The target was a bacterial orotidine 5'-phosphate decarboxylase, an enzyme of pyrimidine biosynthesis.

Target sequence: MKKIIVALDVKTEKQALDLTSDLSPWVDIFKVGPILFIKSGQTLVKEIKKMGKEVFLDLKFHDIPATVQRAVESAAELGVYSLTIHSSGGREMIEAAASVNNRPKIWAVTVLTSQLTDPQEVIKRAKLARESGADGVIASPLEIKAIKEACGYDFTVVTPGIRPAAGNDDQKRIASASVAVGDGADYIVVGRPIIEAKDPRAVAKQMSEEIAAASGTI

The starting design was a 65-residue minibinder: QDVDEDDVRLIRSFAFLALEAGKVDEAKADSFFRRIDEAEDEEELYRVYSRIMFAAQGLSYSDDQ

The predicted pose of the binder on its target:
Amino acid sequence: MKKIIVALDVKTEKQALDLTSDLSPWVDIFKVGPILFIKSGQTLVKEIKKMGKEVFLDLKFHDIPATVQRAVESAAELGVYSLTIHSSGGREMIEAAASVNNRPKIWAVTVLTSQLTDPQEVIKRAKLARESGADGVIASPLEIKAIKEACGYDFTVVTPGIRPAAGNDDQKRIASASVAVGDGADYIVVGRPIIEAKDPRAVAKQMSEEIAAASGTI
Amino acid sequence: QDVDEDDVRLIRSFAFLALEAGKVDEAKADSFFRRIDEAEDEEELYRVYSRIMFAAQGLSYSDDQ
């Protein structure tokens, strides 16, 4: 699997499928969020899979353990590659998600948006997620090394929020993704910097190649 | 009180979207709006959010479990 994940932050199923097709040579995994899931849900996931691509279902499930388990079972039936759950749901919820047979990869969200930035709390939540059976966590670029050291290099770290440098310096943005991979990130989630570029295919190609070079995975 | 009003607006918008997209009927949407209005903390609010996602796609969940 290539380490780049493209967030399909577009308005329609058609736009999402066109983008999936256009980026196919360089991207293996596409993220689907709540808006497109409500509009086109199962259909969009199935169409992406028909193109030979994988889906990261980013809905951040948070409910009682039995309900989350049933949600993970349904996601497994759709064949998604990975999904998010919210770590604040606690050990029992994460264990219920992890107990599902033939399940997707489970990535726990450790920080809700901008609420908590205490590095020690992020590490505590990552350890709880690992101990509860999650396959990885969503983490900022600043926390990659600390999470890898605390949770082991087999524990997946998925990093969103790679921001372009001021002034549209694509080399700085690519360097930031390469640094994150060098620090141990297993996946990099990129949205607007690709989908709003003048040439999304060129940007996706360049980022994917630089990320692969940084990881030694070409 | 312990509920972020920006999250309330966002999660209400998902319930409206599910209704407008024909994924839930009016009775189910009204149930979501009521639960959003009655939520006393972020945990309750995000549970309603998850239930909207499950209902919108026919994903199974326990109604009263």
């Amino acid at each position: 699997m290539k380490k780049i994940i493209v967030a399909l932050d577009v308005k329609t199923e058609k736009q999402a499928l066109d983008l999936t097709s256009d980026l196919s040579p360089w991207v293996d995994i596409f993220k689907v969020g709540p808006i497109l899931f409500i509009k086109s849900g199962q259909t969009l996931v199935k169409e992406i899979k028909k193109m030979g691509k994988e889906v990261f279902l980013d809905l951040k499930f948070h409910d009682i353990p039995a309900t989350v388990q049933r949600a993970v079972e349904s996601a497994a039936e759709l064949g998604v590659y990975s999904l998010t759950i919210h770590s604040s749901g606690g050990r029992e919820m994460i264990e219920a998600a992890a107990s599902v047979n033939n399940r997707p990869k489970i990535w726990a969200v450790t920080v809700l948006t901008s609420q908590l930035t205490d590095p020690q709390e992020v590490i505590k939540r990552a350890k709880l997620a690992r101990e509860s059976g999650a396959d990885g966590v969503i983490a900022s670029p600043l926390e990659i090394k600390a999470i890898k050291e605390a949770c082991g290099y087999d524990f997946t770290v998925v990093t969103p929020g790679i921001r372009p440098a001021a002034g549209n310096d694509d080399q700085k943005r690519i360097a930031s993704a390469s640094v994150a991979v060098g620090d141990g990130a297993d996946y990099i989630v990129v949205g607007r910097p690709i989908i709003e570029a003048k040439d999304p295919r060129a940007v996706a190609k360049q980022m994917s190649e630089e990320i692969a070079a940084a990881s030694g995975t070409i | 009180q312990d509920v972020d009003e920006d999250d309330v607006r966002l999660i209400r918008s998902f319930a409206f979207l599910a209704l407008e997209a024909g994924k839930v009927d009016e009775a189910k949407a009204d149930s979501f709006f009521r639960r959003i209005d009655e939520a006393e903390d972020e945990e309750e609010l995000y549970r309603v959010y998850s239930r909207i996602m499950f209902a919108a796609q026919g994903l199974s969940y326990s109604d009263d479990q």

All structures and binding effects described here were computed, and none was measured.

The binder sat on the target mainly through helices 1 and 3. From helix 1, F14 and L17 covered a nonpolar patch formed by target P34, I35 and I38. From helix 3, Y49, M53 and A56 met the same area, while F54 lay against target F61, T67 and A71. Binder R47 and R51 formed salt bridges with target D63, S50 hydrogen-bonded to the backbone of target H62, and Q57 reached target F37 and Q42. This design was the first template, the running best on which mutations were made.

## Design 1

What F54R produced was weaker predicted binding. The helix 3 phenylalanine had rested against target F61, T67 and A71, and with arginine the binder could not be placed reliably. A charge was probably costly on this largely nonpolar surface.

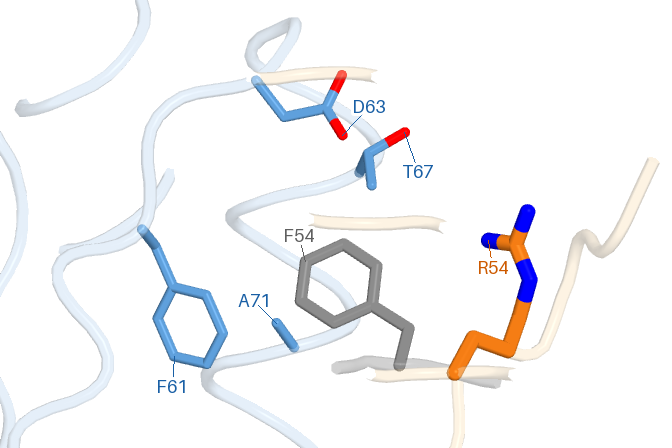
F54R near target F61, D63, T67 and A71, with the old side chain gray, the new one orange and target residues blue. Here and below, any dashes link polar atoms that lie close in one sampled model; a bond that most other predictions lack is treated as absent in the text.

## Design 2

For Y61M, the predicted affinity flag stayed flat. The binder's loop tyrosine had only grazed target T67 and R70, and methionine settled against T67. The position seemed peripheral, and the template was kept.

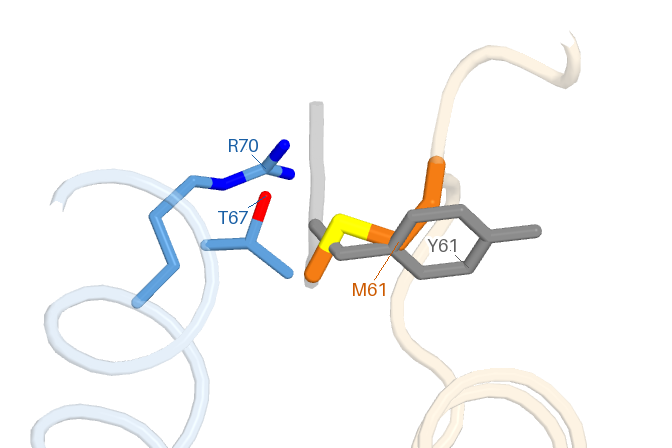
Y61M beside target T67 and R70.

## Design 3

With S50Y, A56H and Q57R, the complex was predicted to form far less readily, and no dependable pose emerged. These helix 3 residues had contacted target H62, I38, F37 and Q42. Enlarging all three may have crowded the interface, though no single mutation could be blamed.

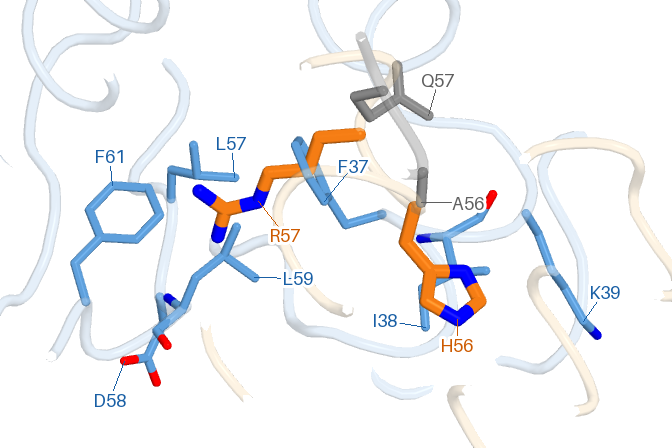
Q57R and A56H laid onto the template's pose, near target F37, I38, K39 and F61.

## Design 4

The takeaway for L17G, E43T and Q57Y was that predicted binding deteriorated sharply, leaving the pose uncertain. Glycine removed the side chain that had covered target I35, I38 and K39, and may have loosened helix 1. Binder E43 had only skimmed target H62, but Q57 had contacted target F37 and Q42, so the causes could not be separated.

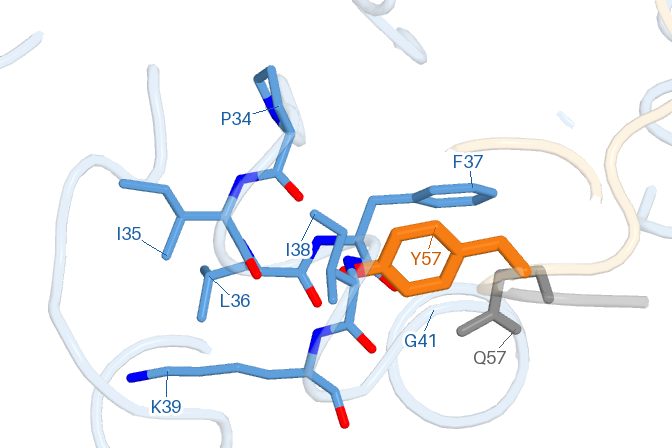
Q57Y laid onto the template's pose, near target F37, I38, K39 and G41.

## Design 5

After F14T and R47L, the modelled interface was plausibly much less stable, with no trustworthy placement. Threonine offered less nonpolar surface to target P34 and I38, and leucine could not form a salt bridge with target D63. Either loss might have mattered.

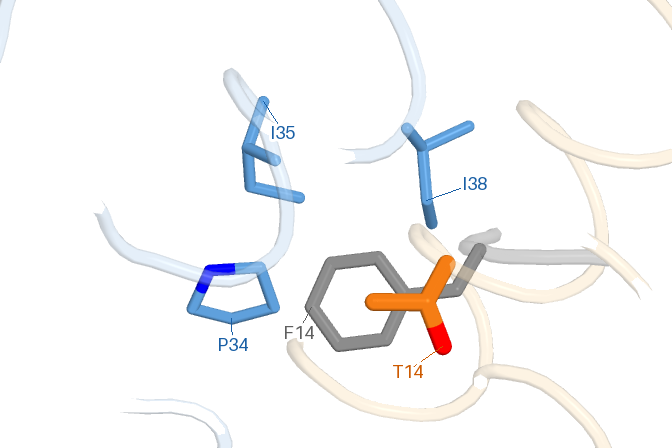
F14T beside target P34, I35 and I38.

## Design 6

The entry for L17E and K23W listed a strongly unfavorable predicted effect, and the pose was unresolved. Glutamate put a charge where leucine had met target I35, I38 and K39, a likely poor match for the isoleucines. Tryptophan also added bulk to a binder loop that had just brushed target I38 and K39.

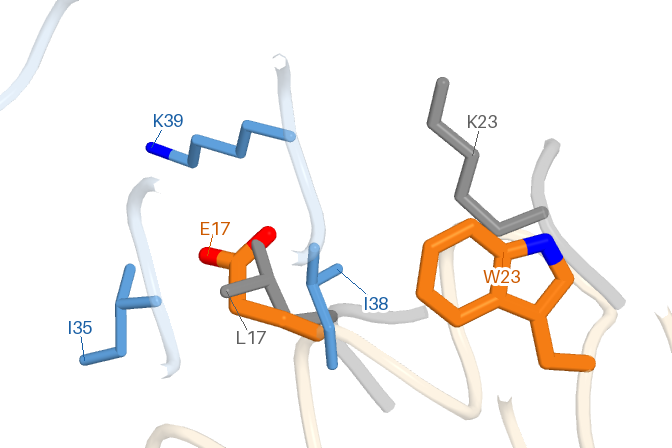
L17E and K23W near target I35, I38 and K39.

## Design 7

Q57R alone produced weaker predicted binding. Arginine kept the contact with target F37 and the backbone hydrogen bond to Q42, reached target L78, and added hydrogen bonds to Q42 and the S74 backbone. These richer contacts did not explain the decline, although partly burying a charge might have.

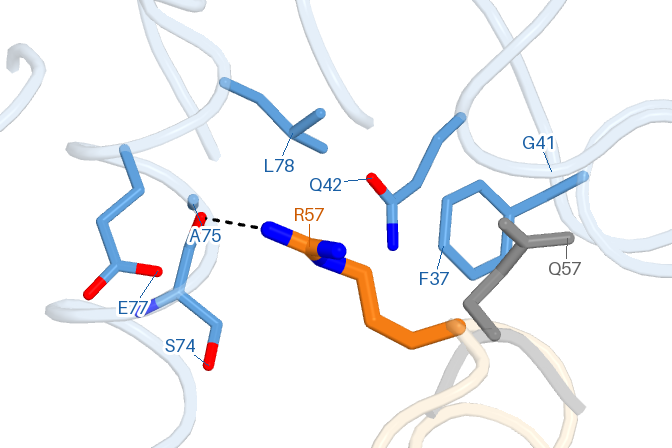
Q57R among target F37, Q42, S74 and L78.

## Design 8

For L17A and F54M, the predicted affinity flag pointed down. Methionine preserved the contacts with target F61, T67 and A71, whereas alanine held target I38 but lost I35 and K39. That suggested the shorter residue 17 was responsible, though it was not tested alone.

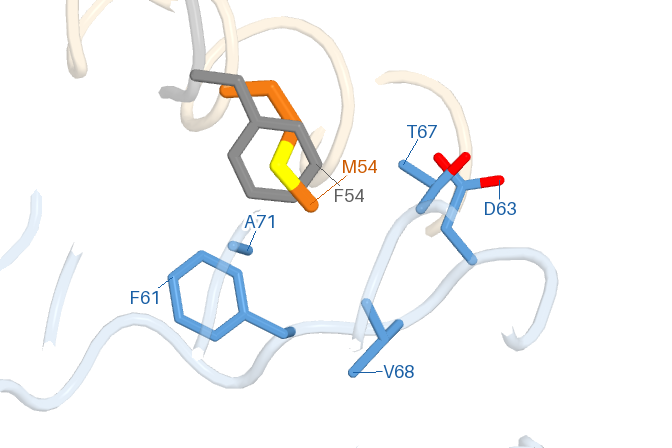
F54M near target F61, T67 and A71.

## Design 9

With A56N, the complex was predicted to form less readily. Alanine on helix 3 had touched target I38. Asparagine kept that contact and added target F37, including a hydrogen bond to its backbone. Stripping water from an amide in these nonpolar surroundings perhaps cost more than the bond returned.

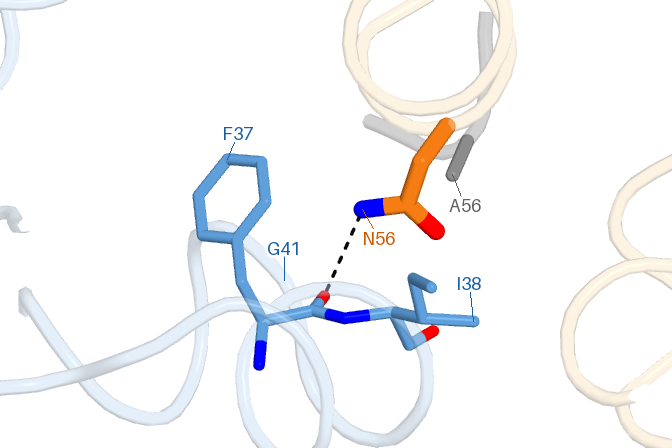
A56N beside target F37, I38 and G41.

## Design 10

The takeaway for A21Y was that predicted binding improved. Alanine on helix 1 had made no lasting contact, but tyrosine reached target K39, where its ring could lie along the lysine's hydrocarbon stem. Binder Q57 also gained contact with target A71. The wider interface probably helped, and this design became the template.

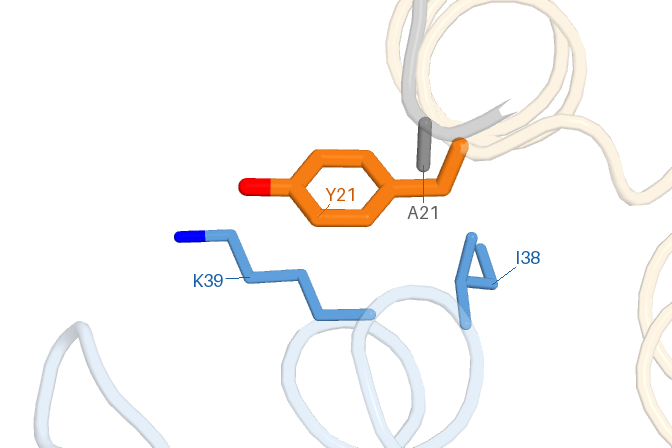
A21Y near target I38 and K39.

## Design 11

After L17E, K23T and F54L, the modelled interface was plausibly far less stable, and the binder had no clear placement. In the template, binder K23 had touched target I38, and F54 had met target R70 and A71. As in design 6, glutamate replaced the leucine facing the target's isoleucines, making it a suspect without proving the case.

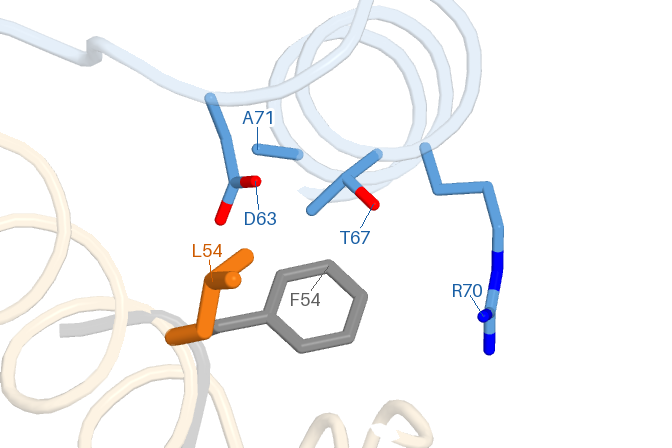
F54L near target D63, T67, R70 and A71.

## Design 12

The entry for Y46E and R51D listed a strongly unfavorable predicted effect, without a credible pose. On helix 3, Y46 had leaned on target H62 and R51 had paired with target D63. Aspartate would have turned that attraction into likely repulsion, with the new glutamate adding negative charge nearby.

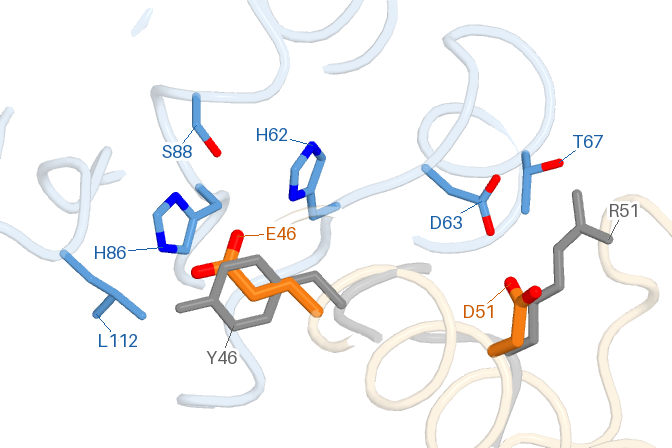
Y46E and R51D near target H62, D63, H86 and L112.

## Design 13

What F54L and S60P produced was tighter predicted binding. Leucine kept target A71 and exchanged R70 for F61, a good nonpolar partner. Proline gave up the loop's backbone hydrogen bond to target R70, only skimming R70 and S74, but may have stiffened the loop.

Elsewhere, binder K23 and Q57 gained hydrogen bonds to the backbones of target K39 and F37, while binder R47 lost its salt bridge. Neither mutation could be credited alone, and both entered the template.

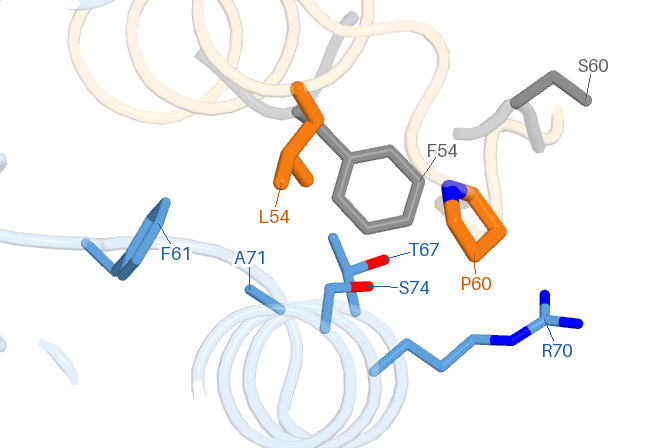
F54L and S60P near target F61, R70, A71 and S74.

## Design 14

For F14L, Y49H and L59V, the predicted affinity flag pointed up. Binder L14 added target I35 to its contacts with P34 and I38, and the loop's V59 met target R70 in place of S74. Histidine lost the tyrosine's hydrogen bond to the target L59 backbone and sat only loosely there.

Binder A18 and K23 gained target I38, and Y46 gained target H86, although the backbone hydrogen bonds added in design 13 disappeared. The smaller side chains may together have allowed a better fit. All three were carried into the template.

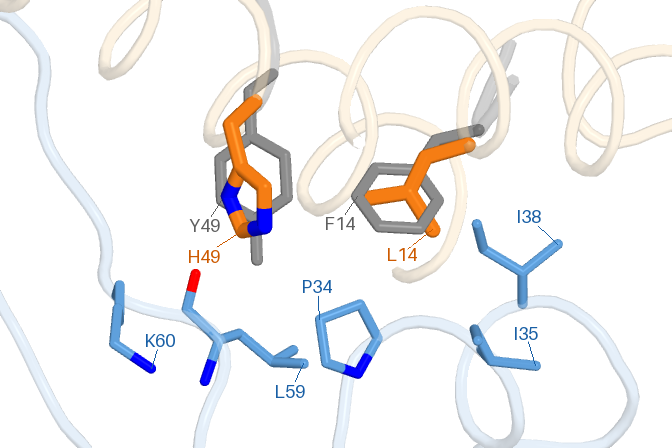
F14L and Y49H near target P34, I35, I38, L59 and K60.

## Design 15

With M53V, the complex was predicted to form less readily. Methionine had spanned target P34, I38 and L59 from helix 3, while valine reached only L59. Binder A18 also lost target I38. The short, branched side chain probably left this nonpolar hollow underfilled.

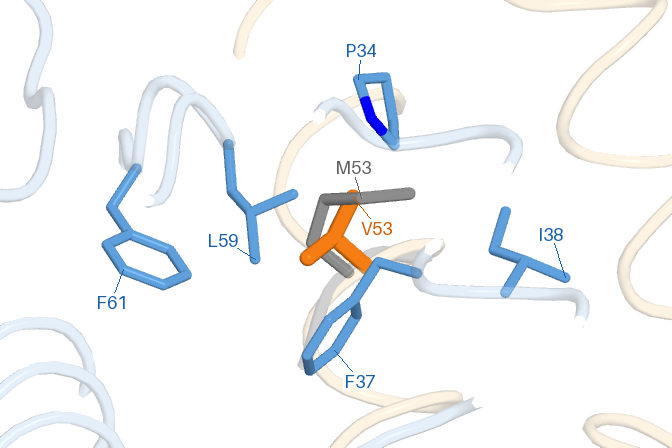
M53V among target P34, F37, I38, L59 and F61.

## Design 16

The takeaway for L14F and Y46E was that predicted binding held steady. Phenylalanine touched the same target residues as leucine. Glutamate lost target L112 but kept H62 and H86, and hydrogen-bonded to target H62 and S88, perhaps an even trade. Its tolerance here pointed toward R51D as the problem in design 12. The template was unchanged.

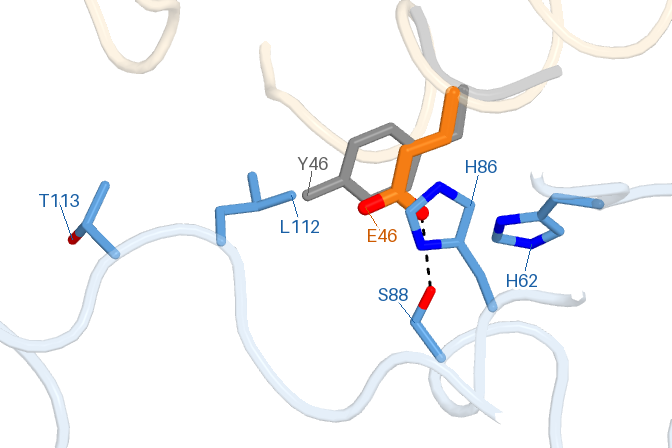
Y46E near target H62, H86, S88 and L112.

## Design 17

After Q57N, the modelled interface was plausibly less stable. Glutamine had contacted target F37, F61 and A71, with backbone-involving hydrogen bonds to Q42 and A71. Asparagine kept F37 and hydrogen-bonded to target Q42 and S74, but lost F61 and A71. It seemed too short to span the site.

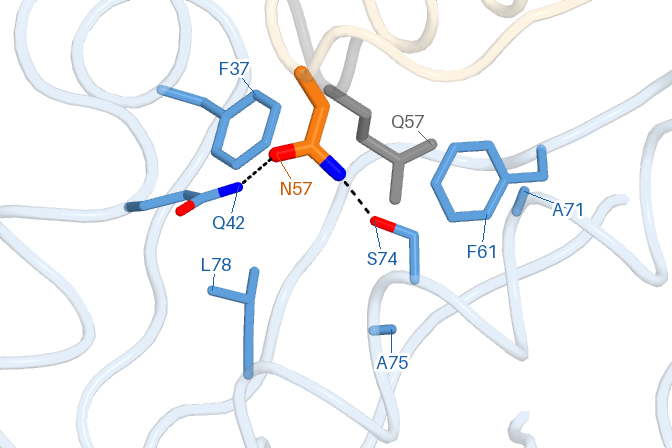
Q57N among target F37, Q42, F61, A71 and S74.

## Design 18

The entry for Y46E, S50T and Q57N listed a roughly null predicted effect. Glutamate again lost target L112 and hydrogen-bonded to H62. Threonine preserved serine's contacts with target F61 and H62, including the backbone hydrogen bond, while asparagine retained only target F37. The other mutations may have offset Q57N, but the contacts did not show how. The template was kept.

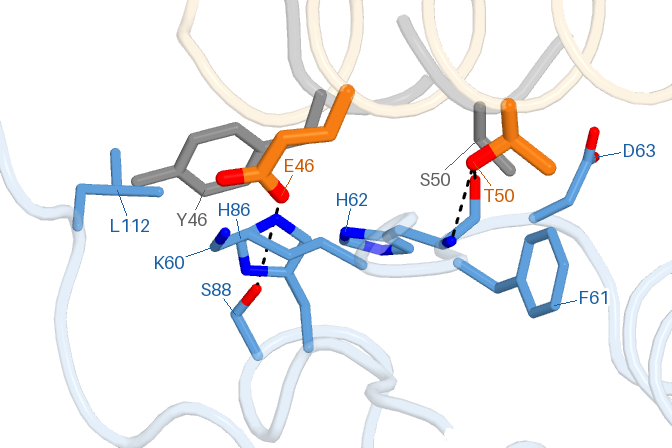
Y46E and S50T near target F61, H62, H86 and L112.

## The resulting binder

Design 14 was the best overall, carrying F14L, A21Y, Y49H, F54L, L59V and S60P. It was predicted to bind far better than the starting design, with a confidently modelled interface.

Final sequence: QDVDEDDVRLIRSLAFLALEYGKVDEAKADSFFRRIDEAEDEEELYRVHSRIMLAAQGVPYSDDQ

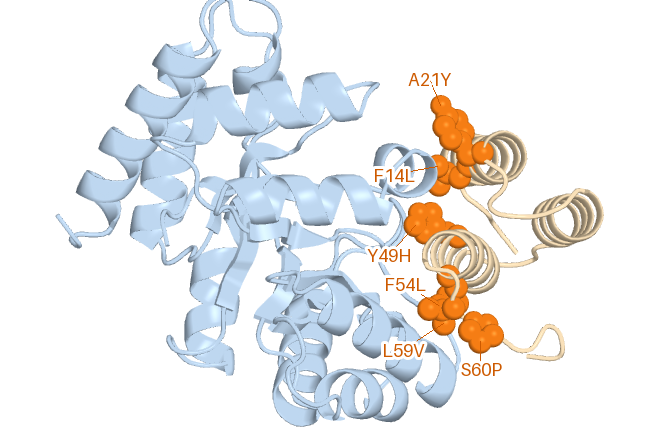
The final complex, with the target pale blue, the binder pale orange and side chains that differ from the start as orange spheres.

The predictions favored nonpolar coverage of target P34, I35 and I38: leucine or phenylalanine at binder position 14, leucine at 17, a long methionine at 53 and a small alanine at 56. Tyrosine at 21 extended that coverage to target K39. Along helix 3, they favored a hydrophobic residue at 54 facing target T67 and A71, glutamine at 57, and serine or threonine at 50 to bond with the target H62 backbone. Arginine at 51, opposite target D63, appeared worth keeping, while binder positions 46 and 61 were more tolerant.

The predictions disfavored arginine at 54 or 57, asparagine at 56 and valine at 53. Designs that shrank or charged residue 17, or reversed the charge at 51, also fared worse, though always alongside other mutations. Extra hydrogen bonds did not by themselves improve predicted binding.